Researcher: The target is a cytochrome b5 heme-binding domain-containing protein from the Fusarium sambucinum species complex.

Target sequence: MDHVDSHLAHQASQENVSFFTPLNLVLICAVLYTTYALMRSSPPPSLPRDTPSTVFRTYNPHTLLPFNGEEGRPVYLAVRGRVFDVSPGRNFYGPGGPYSNFAGRDASRGLACGSFDEDMLTKDLDAPLDKLEGLDEEQMDALRGWEERFLEKYNVVGKLVSMQDYEAQKA

Starting minibinder: MLEELLEFVRIVRESSTLSRRTKRILLEIIMVIFMIMKEEVKRSGSESEETKEIIKQIQKEMMELYFEVN

Predicted structure:
């Protein structure tokens, strides 16, 4: 009797605790955050796609890397050799965001593969750019689709070249 | 639990009744919850290959939603 009562009380207590399942916690957090966000003004994104002060520049992996949103700097990333200013999406690409790994980096392989792991990045900044070898047609189509979405949404601020090409260009 | 978050992102993405502004707010919440869950997965133990795949799918769906509503 005592162990049965303990099991029933424990089951009922666990069922009450199970009422706070991860899904219920997610829903509760969603309601609270939605209420909080409604109390705050959401600023509209700044929209000039044509920034007249933007100078098209040639970047290399070392000069691109500082544009990672740290210390108030803009957030840039490269897709298929184009460098995009993704600062309007700082909460996404900037420090602490779910895609901050690509800030200041070449995001091409990650976008093509649908992977945001660090192994999608060329860690050696002195190495040639990722030639995107080994991607099938579906992955290349996905990358081209992303590139077009980035072109529609963000300003192009330059191009990315390897350190070798950058030094050759200066010569 | 990550599977439930993935389903939630998909529901938000596919909703025809939610406004773009509401979807943007929900995306911000989803991003916060995702980062918390990802940290919990790291702390609680090794990631399985299934868990890694679900994480990739959530990141993909969040990026799709981001571009749809911004």
């Amino acid at each position: 009797m005592d162990h049965v009562d303990s099991h029933l009380a424990h089951q009922a207590s666990q069922e009450n605790v199970s009422f706070f399942t991860p899904l219920n916690l997610v829903l509760i957090c969603a309601v609270l955050y939605t209420t909080y966000a409604l109390m705050r003004s959401s600023p509209p994104p700044s929209l000039p796609r044509d920034t007249p002060s933007t100078v098209f520049r040639t970047y290399n992996p070392h000069t691109l890397l500082p544009f990672n949103g740290e210390e108030g700097r803009p957030v840039y990333l490269a897709v298929r050799g184009r460098v995009f200013d993704v600062s309007p999406g700082r909460n996404f690409y900037g420090p602490g965001g779910p895609y901050s790994n690509f800030a200041g980096r070449d995001a091409s392989r990650g976008l093509a593969c649908g992977s945001f792991d660090e192994d999608m990045l060329t860690k050696d900044l002195d190495a040639p750019l990722d030639k995107l070898e080994g991607l099938d047609e579906e992955q290349m189509d996905a990358l081209r689709g992303w590139e077009e979405r980035f072109l529609e949404k963000y300003n192009v601020v330059g191009k990315l070249v390897s350190m070798q090409d950058y030094e050759a260009q200066k010569a | 639990m990550l599977e439930e978050l993935l389903e939630f992102v998909r529901i938000v993405r596919e909703s025809s009744t939610l406004s773009r502004r509401t979807k943007r707010i929900l995306l911000e919440i989803i991003m916060v919850i995702f980062m918390i869950m990802k940290e919990e997965v790291k702390r609680s133990g090794s990631e399985s290959e299934e868990t890694k795949e679900i994480i990739k799918q959530i990141q993909k769906e969040m990026m799709e939603l981001y571009f749809e509503v911004n």

All structures and binding effects here are computed predictions, with nothing measured.

The first round is Lys56Arg, in the binder's third helix, where the lysine only grazes the target's Gly114 and Ser115. Does it weaken the predicted hold?

Modeller: No, the predicted hold is essentially unaffected. Arginine rests against Ser115 and forms a salt bridge with the target's Asp117, but an exposed charge pair may gain little over contact with water. The starting design remains the parent sequence, the best so far, on which each round builds.

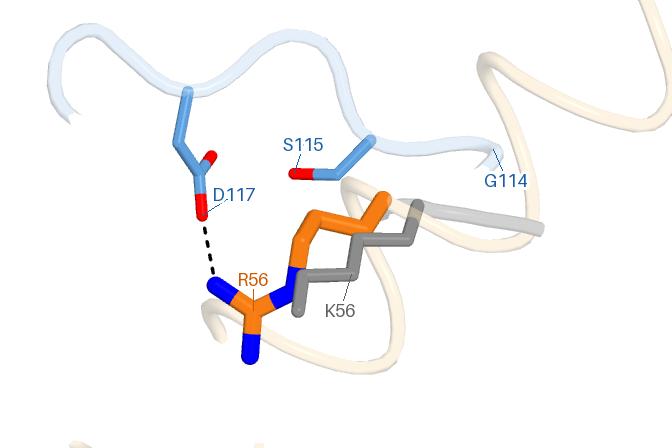
Lys56Arg beside Gly114, Ser115 and Asp117, with the old side chain gray, the new one orange and target residues blue. In every panel, a dashed line is a polar contact in that particular model; the description keeps to bonds found in a majority of the models.

Researcher: Glu64, in the same helix, lies against the target's Trp146 and pairs with its Arg149. Rate Glu64Asp: helps, hurts or neutral?

Modeller: Neutral, as modelled. Aspartate keeps both interactions, so the shorter acid seems to reach far enough. Glu64 stays.

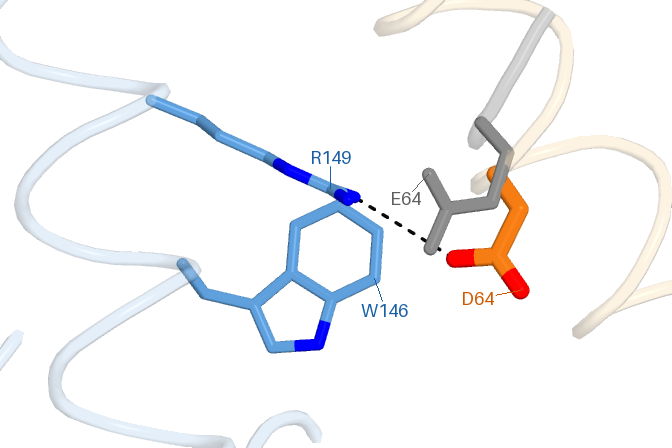
Glu64Asp with the target's Trp146 and Arg149.

Researcher: Phe34, in the binder's second helix, sits against the target's Pro98. Is predicted binding preserved, improved or reduced by Phe34Val?

Modeller: Preserved. Valine makes no lasting contact, and the binder's Ile29 leaves the target's Tyr33, yet neither loss seems to matter in this pose. The parent sequence is unchanged.

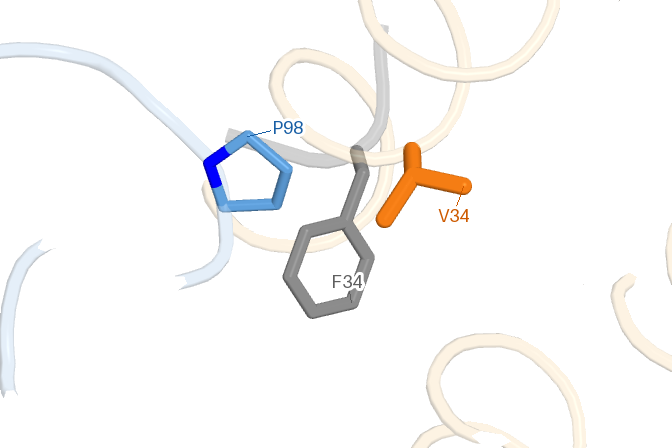
Phe34Val with the target's Pro98.

Researcher: Glu4, in the first helix, touches the target's Leu23, and Phe34 still meets Pro98. Categorise Glu4Tyr + Phe34Leu: affinity-enhancing, affinity-reducing or affinity-neutral.

Modeller: Affinity-neutral in the prediction. Neither new side chain settles against the target, suggesting that the old contacts contribute little here. Neither substitution is kept.

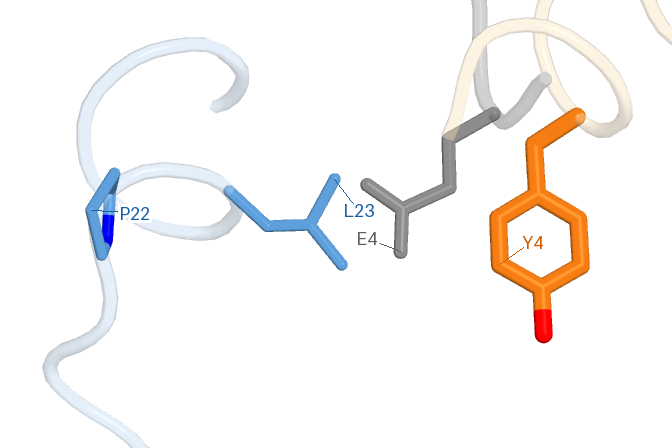
Glu4Tyr near the target's Pro22 and Leu23.

Researcher: Met63, in the third helix, nestles among the target's Phe92, Tyr93, Tyr99, Phe116 and Trp146, with a backbone hydrogen bond to Tyr99. Does Met63Tyr loosen the modelled grip?

Modeller: No, the modelled grip is about the same. Tyrosine hydrogen-bonds to Tyr93 and reaches the target's Leu111, but leaves Phe92. The binder shifts, pairing its Lys56 with Asp117 and drawing its Ile29 off Tyr33. This aromatic pocket apparently accepts either large side chain, with gains offsetting losses. Met63 stays.

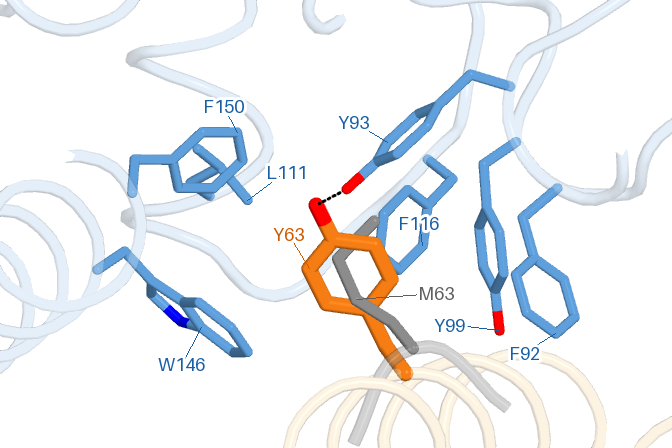
Met63Tyr among the target's Phe92, Tyr93, Tyr99, Leu111, Phe116 and Trp146.

Researcher: The binder's Leu27, in the second helix, leans on the target's Phe92. Does Leu27Tyr help, hurt or make no difference?

Modeller: It hurts predicted binding, and no reliable placement of the binder emerges. The larger, more rigid ring may crowd Phe92, but there are no dependable contacts to check that against. Leucine stays.

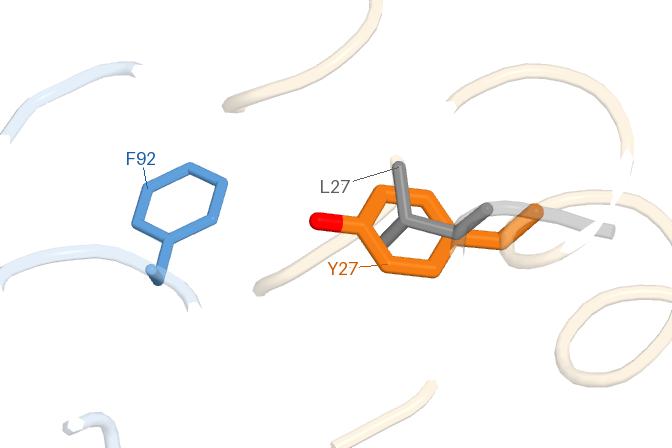
Leu27Tyr with the target's Phe92.

Researcher: Tyr66, late in the third helix, touches the target's Phe92 and hydrogen-bonds to its Tyr154. Is binding preserved, improved or reduced by Tyr66Leu?

Modeller: Greatly improved, by prediction. Leucine gives up that hydrogen bond and fits against both Phe92 and Tyr93. The binder repositions, bringing its Glu28 to Phe92, its Met31 to the target's Asn91 and its Lys56 to Ser115. A smaller nonpolar side chain probably lets both helices seat better. This becomes the parent sequence.

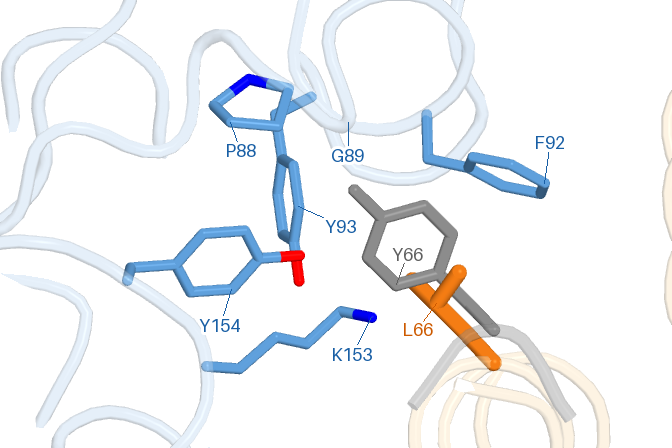
Tyr66Leu with the target's Phe92, Tyr93, Lys153 and Tyr154.

Researcher: Leu66 now meets Phe92 and Tyr93, while the binder's Phe67 lies among the target's Trp146, Arg149, Phe150, Lys153 and Tyr154. How would you categorise Leu66Phe + Phe67Met?

Modeller: Strongly affinity-reducing, as computed. Phe66 adds contact with the target's Gly89, and Met67 keeps its predecessor's partners and adds a backbone hydrogen bond to Lys153. But the binder moves, taking Glu28 off Phe92 and Lys56 off Ser115. A ring at 66 may undo the better seating, though the loss of Phe67 could also be responsible. Both are dropped.

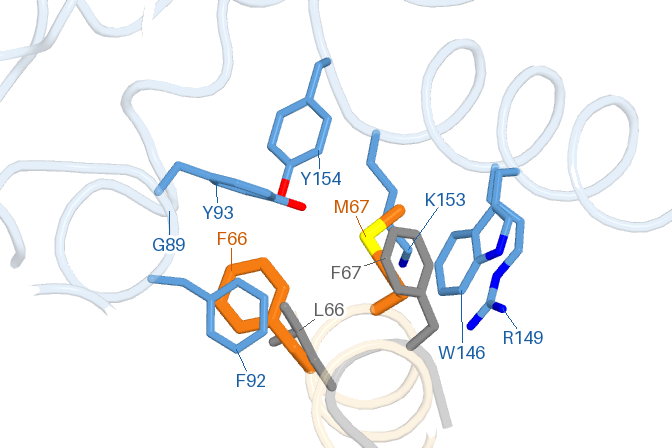
Leu66Phe + Phe67Met with the target's Gly89, Phe92, Tyr93, Trp146, Arg149, Lys153 and Tyr154.

Researcher: Next is Phe34Val on the parent sequence carrying Leu66, where Phe34 still touches Pro98. Does it reduce the hold?

Modeller: Yes, the predicted hold is reduced. Valine again fails to engage the target, but now the binder shifts and its Glu28 loses Phe92. The ring probably helps brace the new pose, so a substitution tolerated in one background can be costly in another. Phe34 stays.

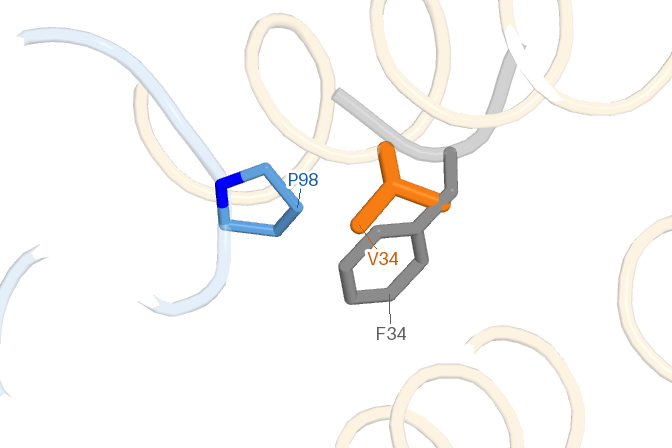
Phe34Val in the Leu66 background, with the target's Pro98.

Researcher: Met31, in the second helix, contacts the target's Asn91, Phe92 and Pro98. Glu49, in the third, has no consistent partner on the target. How do you rate Met31Arg + Glu49Pro?

Modeller: The pair helps, according to the prediction. Arg31 keeps methionine's partners, Pro49 stays clear of the target, and the binder's Glu28 gains a hydrogen bond to Asn91. Arginine's long stem can pack while its charged tip might orient Glu28, and proline might steady the start of its helix. The credit cannot be divided, and both enter the parent sequence.

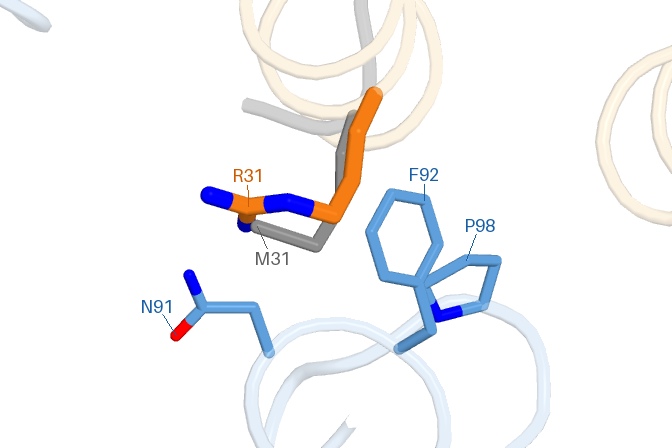
Met31Arg with the target's Asn91, Phe92 and Pro98.

Researcher: Gln59, in the third helix, hydrogen-bonds to the backbone of the target's Pro98, makes a backbone hydrogen bond with Tyr99, and lies against Tyr99 and Phe116. Does Gln59Leu preserve, improve or reduce binding?

Modeller: Predicted binding is sharply reduced, and the binder has no convincing docked position. Leucine is similar in size but its side chain cannot hydrogen-bond, so the amide probably anchors the binder to this target loop. Gln59 stays.

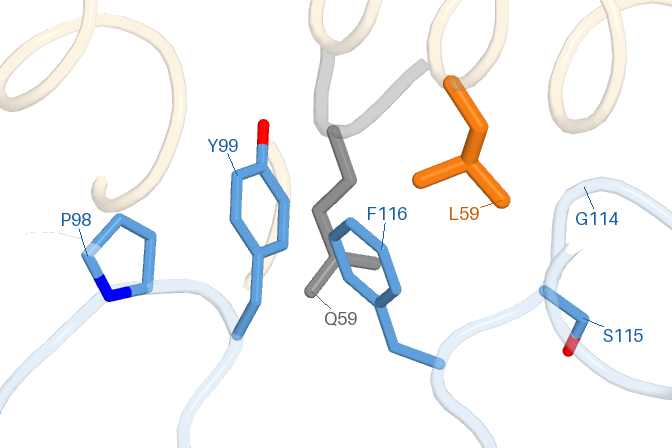
Gln59Leu with the target's Pro98, Tyr99 and Phe116.

Researcher: The binder's Ile33, in the second helix, makes no regular contact with the target. Is Ile33Met affinity-enhancing, affinity-reducing or affinity-neutral?

Modeller: It is predicted to be affinity-neutral. Methionine reaches the target's Leu27, in a hydrophobic stretch outside the main site, and that peripheral contact seems to add little. It is not carried forward.

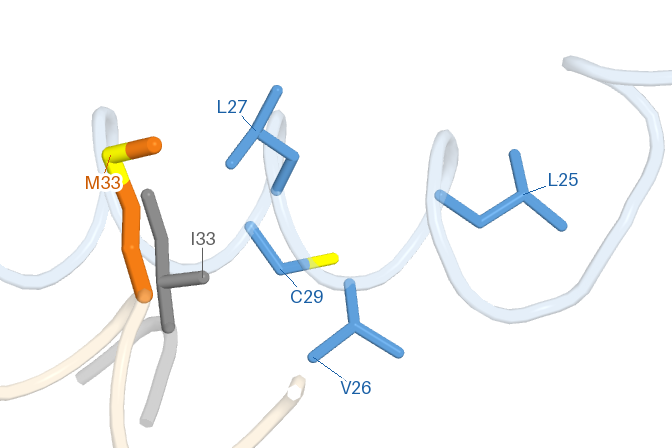
Ile33Met near the target's Leu25, Val26, Leu27 and Cys29.

Researcher: The binder's Lys56 rests on Ser115, and its Gln59 engages Pro98, Tyr99 and Phe116. Does Lys56Pro + Gln59Pro weaken the hold?

Modeller: Yes, the computed hold is far weaker, with no trustworthy pose. Proline lacks the backbone NH that a helix needs, so these substitutions probably distort the third helix as well as removing glutamine's amide. Their effects cannot be separated, and neither is kept.

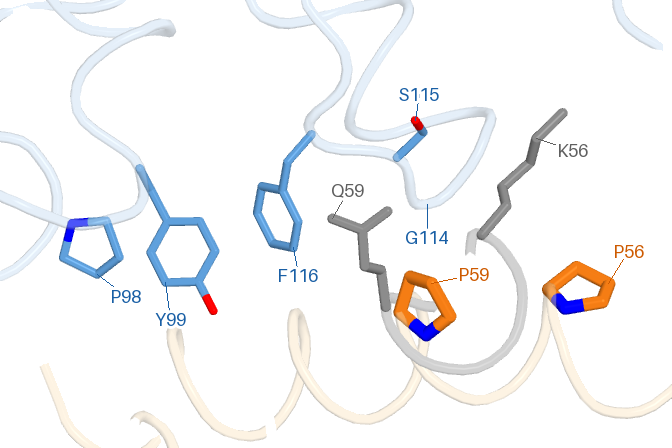
Lys56Pro + Gln59Pro with the target's Pro98, Tyr99, Ser115 and Phe116.

Researcher: The binder's Glu28 hydrogen-bonds to Asn91 and touches Phe92, and its Arg31 contacts Asn91, Phe92 and Pro98. Rate Glu28Arg + Arg31Met: helps, hurts or neutral?

Modeller: It hurts badly in the prediction. Arg28 still touches Phe92 and Met31 keeps the same partners, but the hydrogen bond to Asn91 goes, the pose changes, and the binder's Asn70 leaves the target's Lys153. Methionine served at 31 earlier, which casts suspicion on the charge reversal at 28 without isolating it. The parent sequence stands.

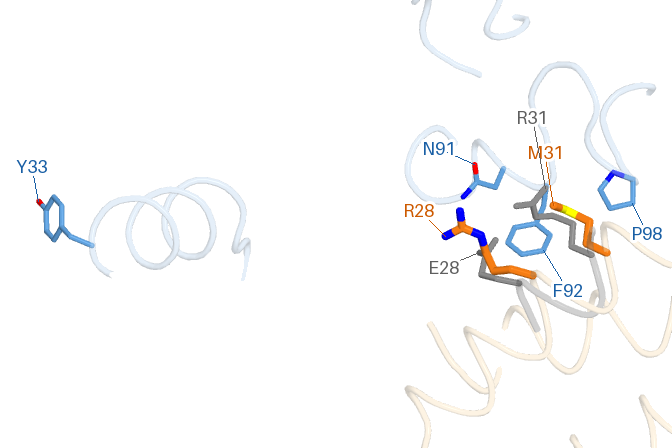
Glu28Arg + Arg31Met with the target's Tyr33, Asn91, Phe92 and Pro98.

Researcher: With Arg31 spanning Asn91, Phe92 and Pro98, is binding preserved, improved or reduced by Arg31Pro?

Modeller: Greatly reduced, as modelled. Proline touches Phe92 and Pro98 but misses Asn91. The binder shifts, its Glu28 losing Asn91 and Phe92 and its Lys56 losing Ser115. Unlike methionine or arginine, proline is short and probably kinks the second helix. Arg31 stays.

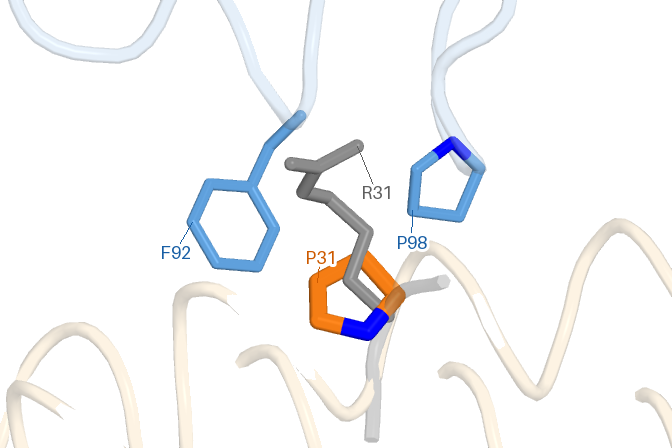
Arg31Pro with the target's Phe92 and Pro98, the old binder overlaid on the new pose.

Researcher: The binder's Gln59 holds the Pro98 and Tyr99 loop, and its Glu64 touches Trp146 and pairs with Arg149. Which category fits Gln59Met + Glu64Arg?

Modeller: Strongly affinity-reducing by prediction, with the binder's placement left uncertain. Methionine lacks the amide, as leucine and proline did, and Arg64 would put a positive charge beside the target's Arg149. Either could contribute, and both are discarded.

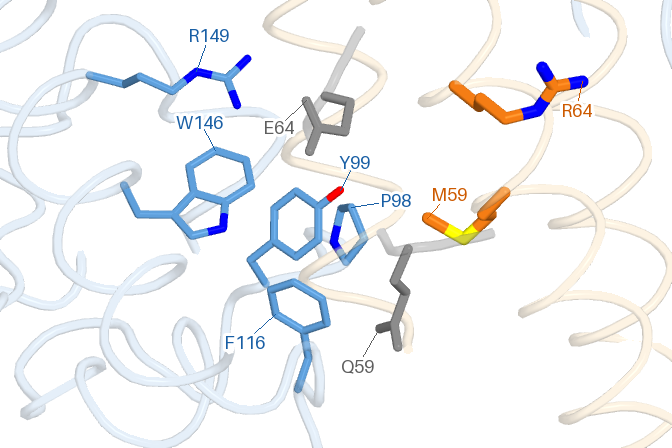
Gln59Met + Glu64Arg overlaid on the earlier design's pose, with the target's Pro98, Tyr99, Phe116, Trp146 and Arg149.

Researcher: Lys60, in the third helix, touches the target's Gly114. Does Lys60Leu reduce the hold?

Modeller: No, the predicted hold becomes firmer. Leucine lies against Trp146 instead, and the binder's Lys56 gains a salt bridge to Asp117, although its Glu28 loses the hydrogen bond to Asn91. Covering more of the tryptophan with a nonpolar side chain is the likely benefit. Leu60 joins the parent sequence.

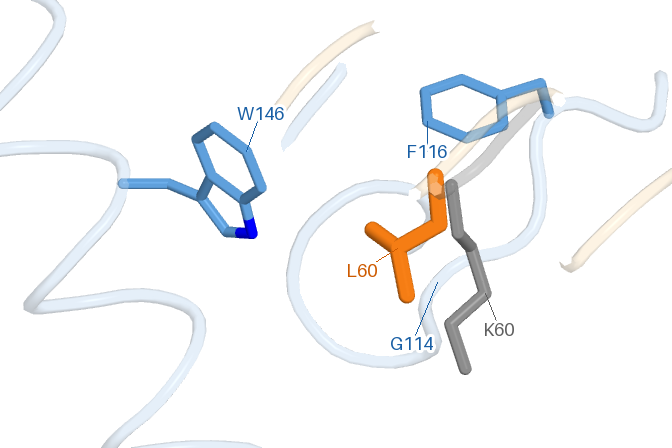
Lys60Leu with the target's Gly114, Phe116 and Trp146.

Researcher: Which design is best overall?

Modeller: The one carrying Met31Arg + Glu49Pro + Lys60Leu + Tyr66Leu. It is predicted to bind far better than the starting design, with a confidently modelled interface.

Final sequence: MLEELLEFVRIVRESSTLSRRTKRILLEIIRVIFMIMKEEVKRSGSESPETKEIIKQIQLEMMELLFEVN

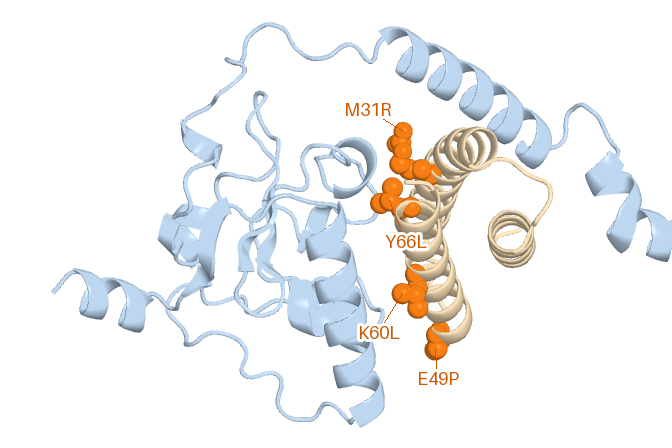
The final complex, with the target pale blue, the binder pale orange and side chains that differ from the start as orange spheres.

Researcher: What does this target want from a binder?

Modeller: The predictions favor two intact helices against its aromatic surface and the Pro98 loop. On the binder's third helix, they favor glutamine at 59 to hydrogen-bond to that loop, leucine at 60 against Trp146, and leucine at 66 against Phe92 and Tyr93. Position 63 fills the aromatic pocket, with methionine or tyrosine doing equally well in the starting design. An acid at 64 complements Arg149, and Phe67 covers the patch from Trp146 to Tyr154, though it is never varied alone.

On the second helix, they favor Leu27 and Glu28 beside the target's Phe92, a long side chain such as arginine at 31, and Phe34 on Pro98 once Leu66 is present.

They argue against replacing Gln59 with a nonpolar residue, putting rings at 27 or 66, and placing proline within the contacting stretches of helix. Reversing the charge at 28 or 64 also looks risky, although each appears only alongside another substitution. Extra contacts at the rim offer little predicted gain by themselves, while the nonpolar fit against Phe92, Tyr93 and Trp146 appears to matter most.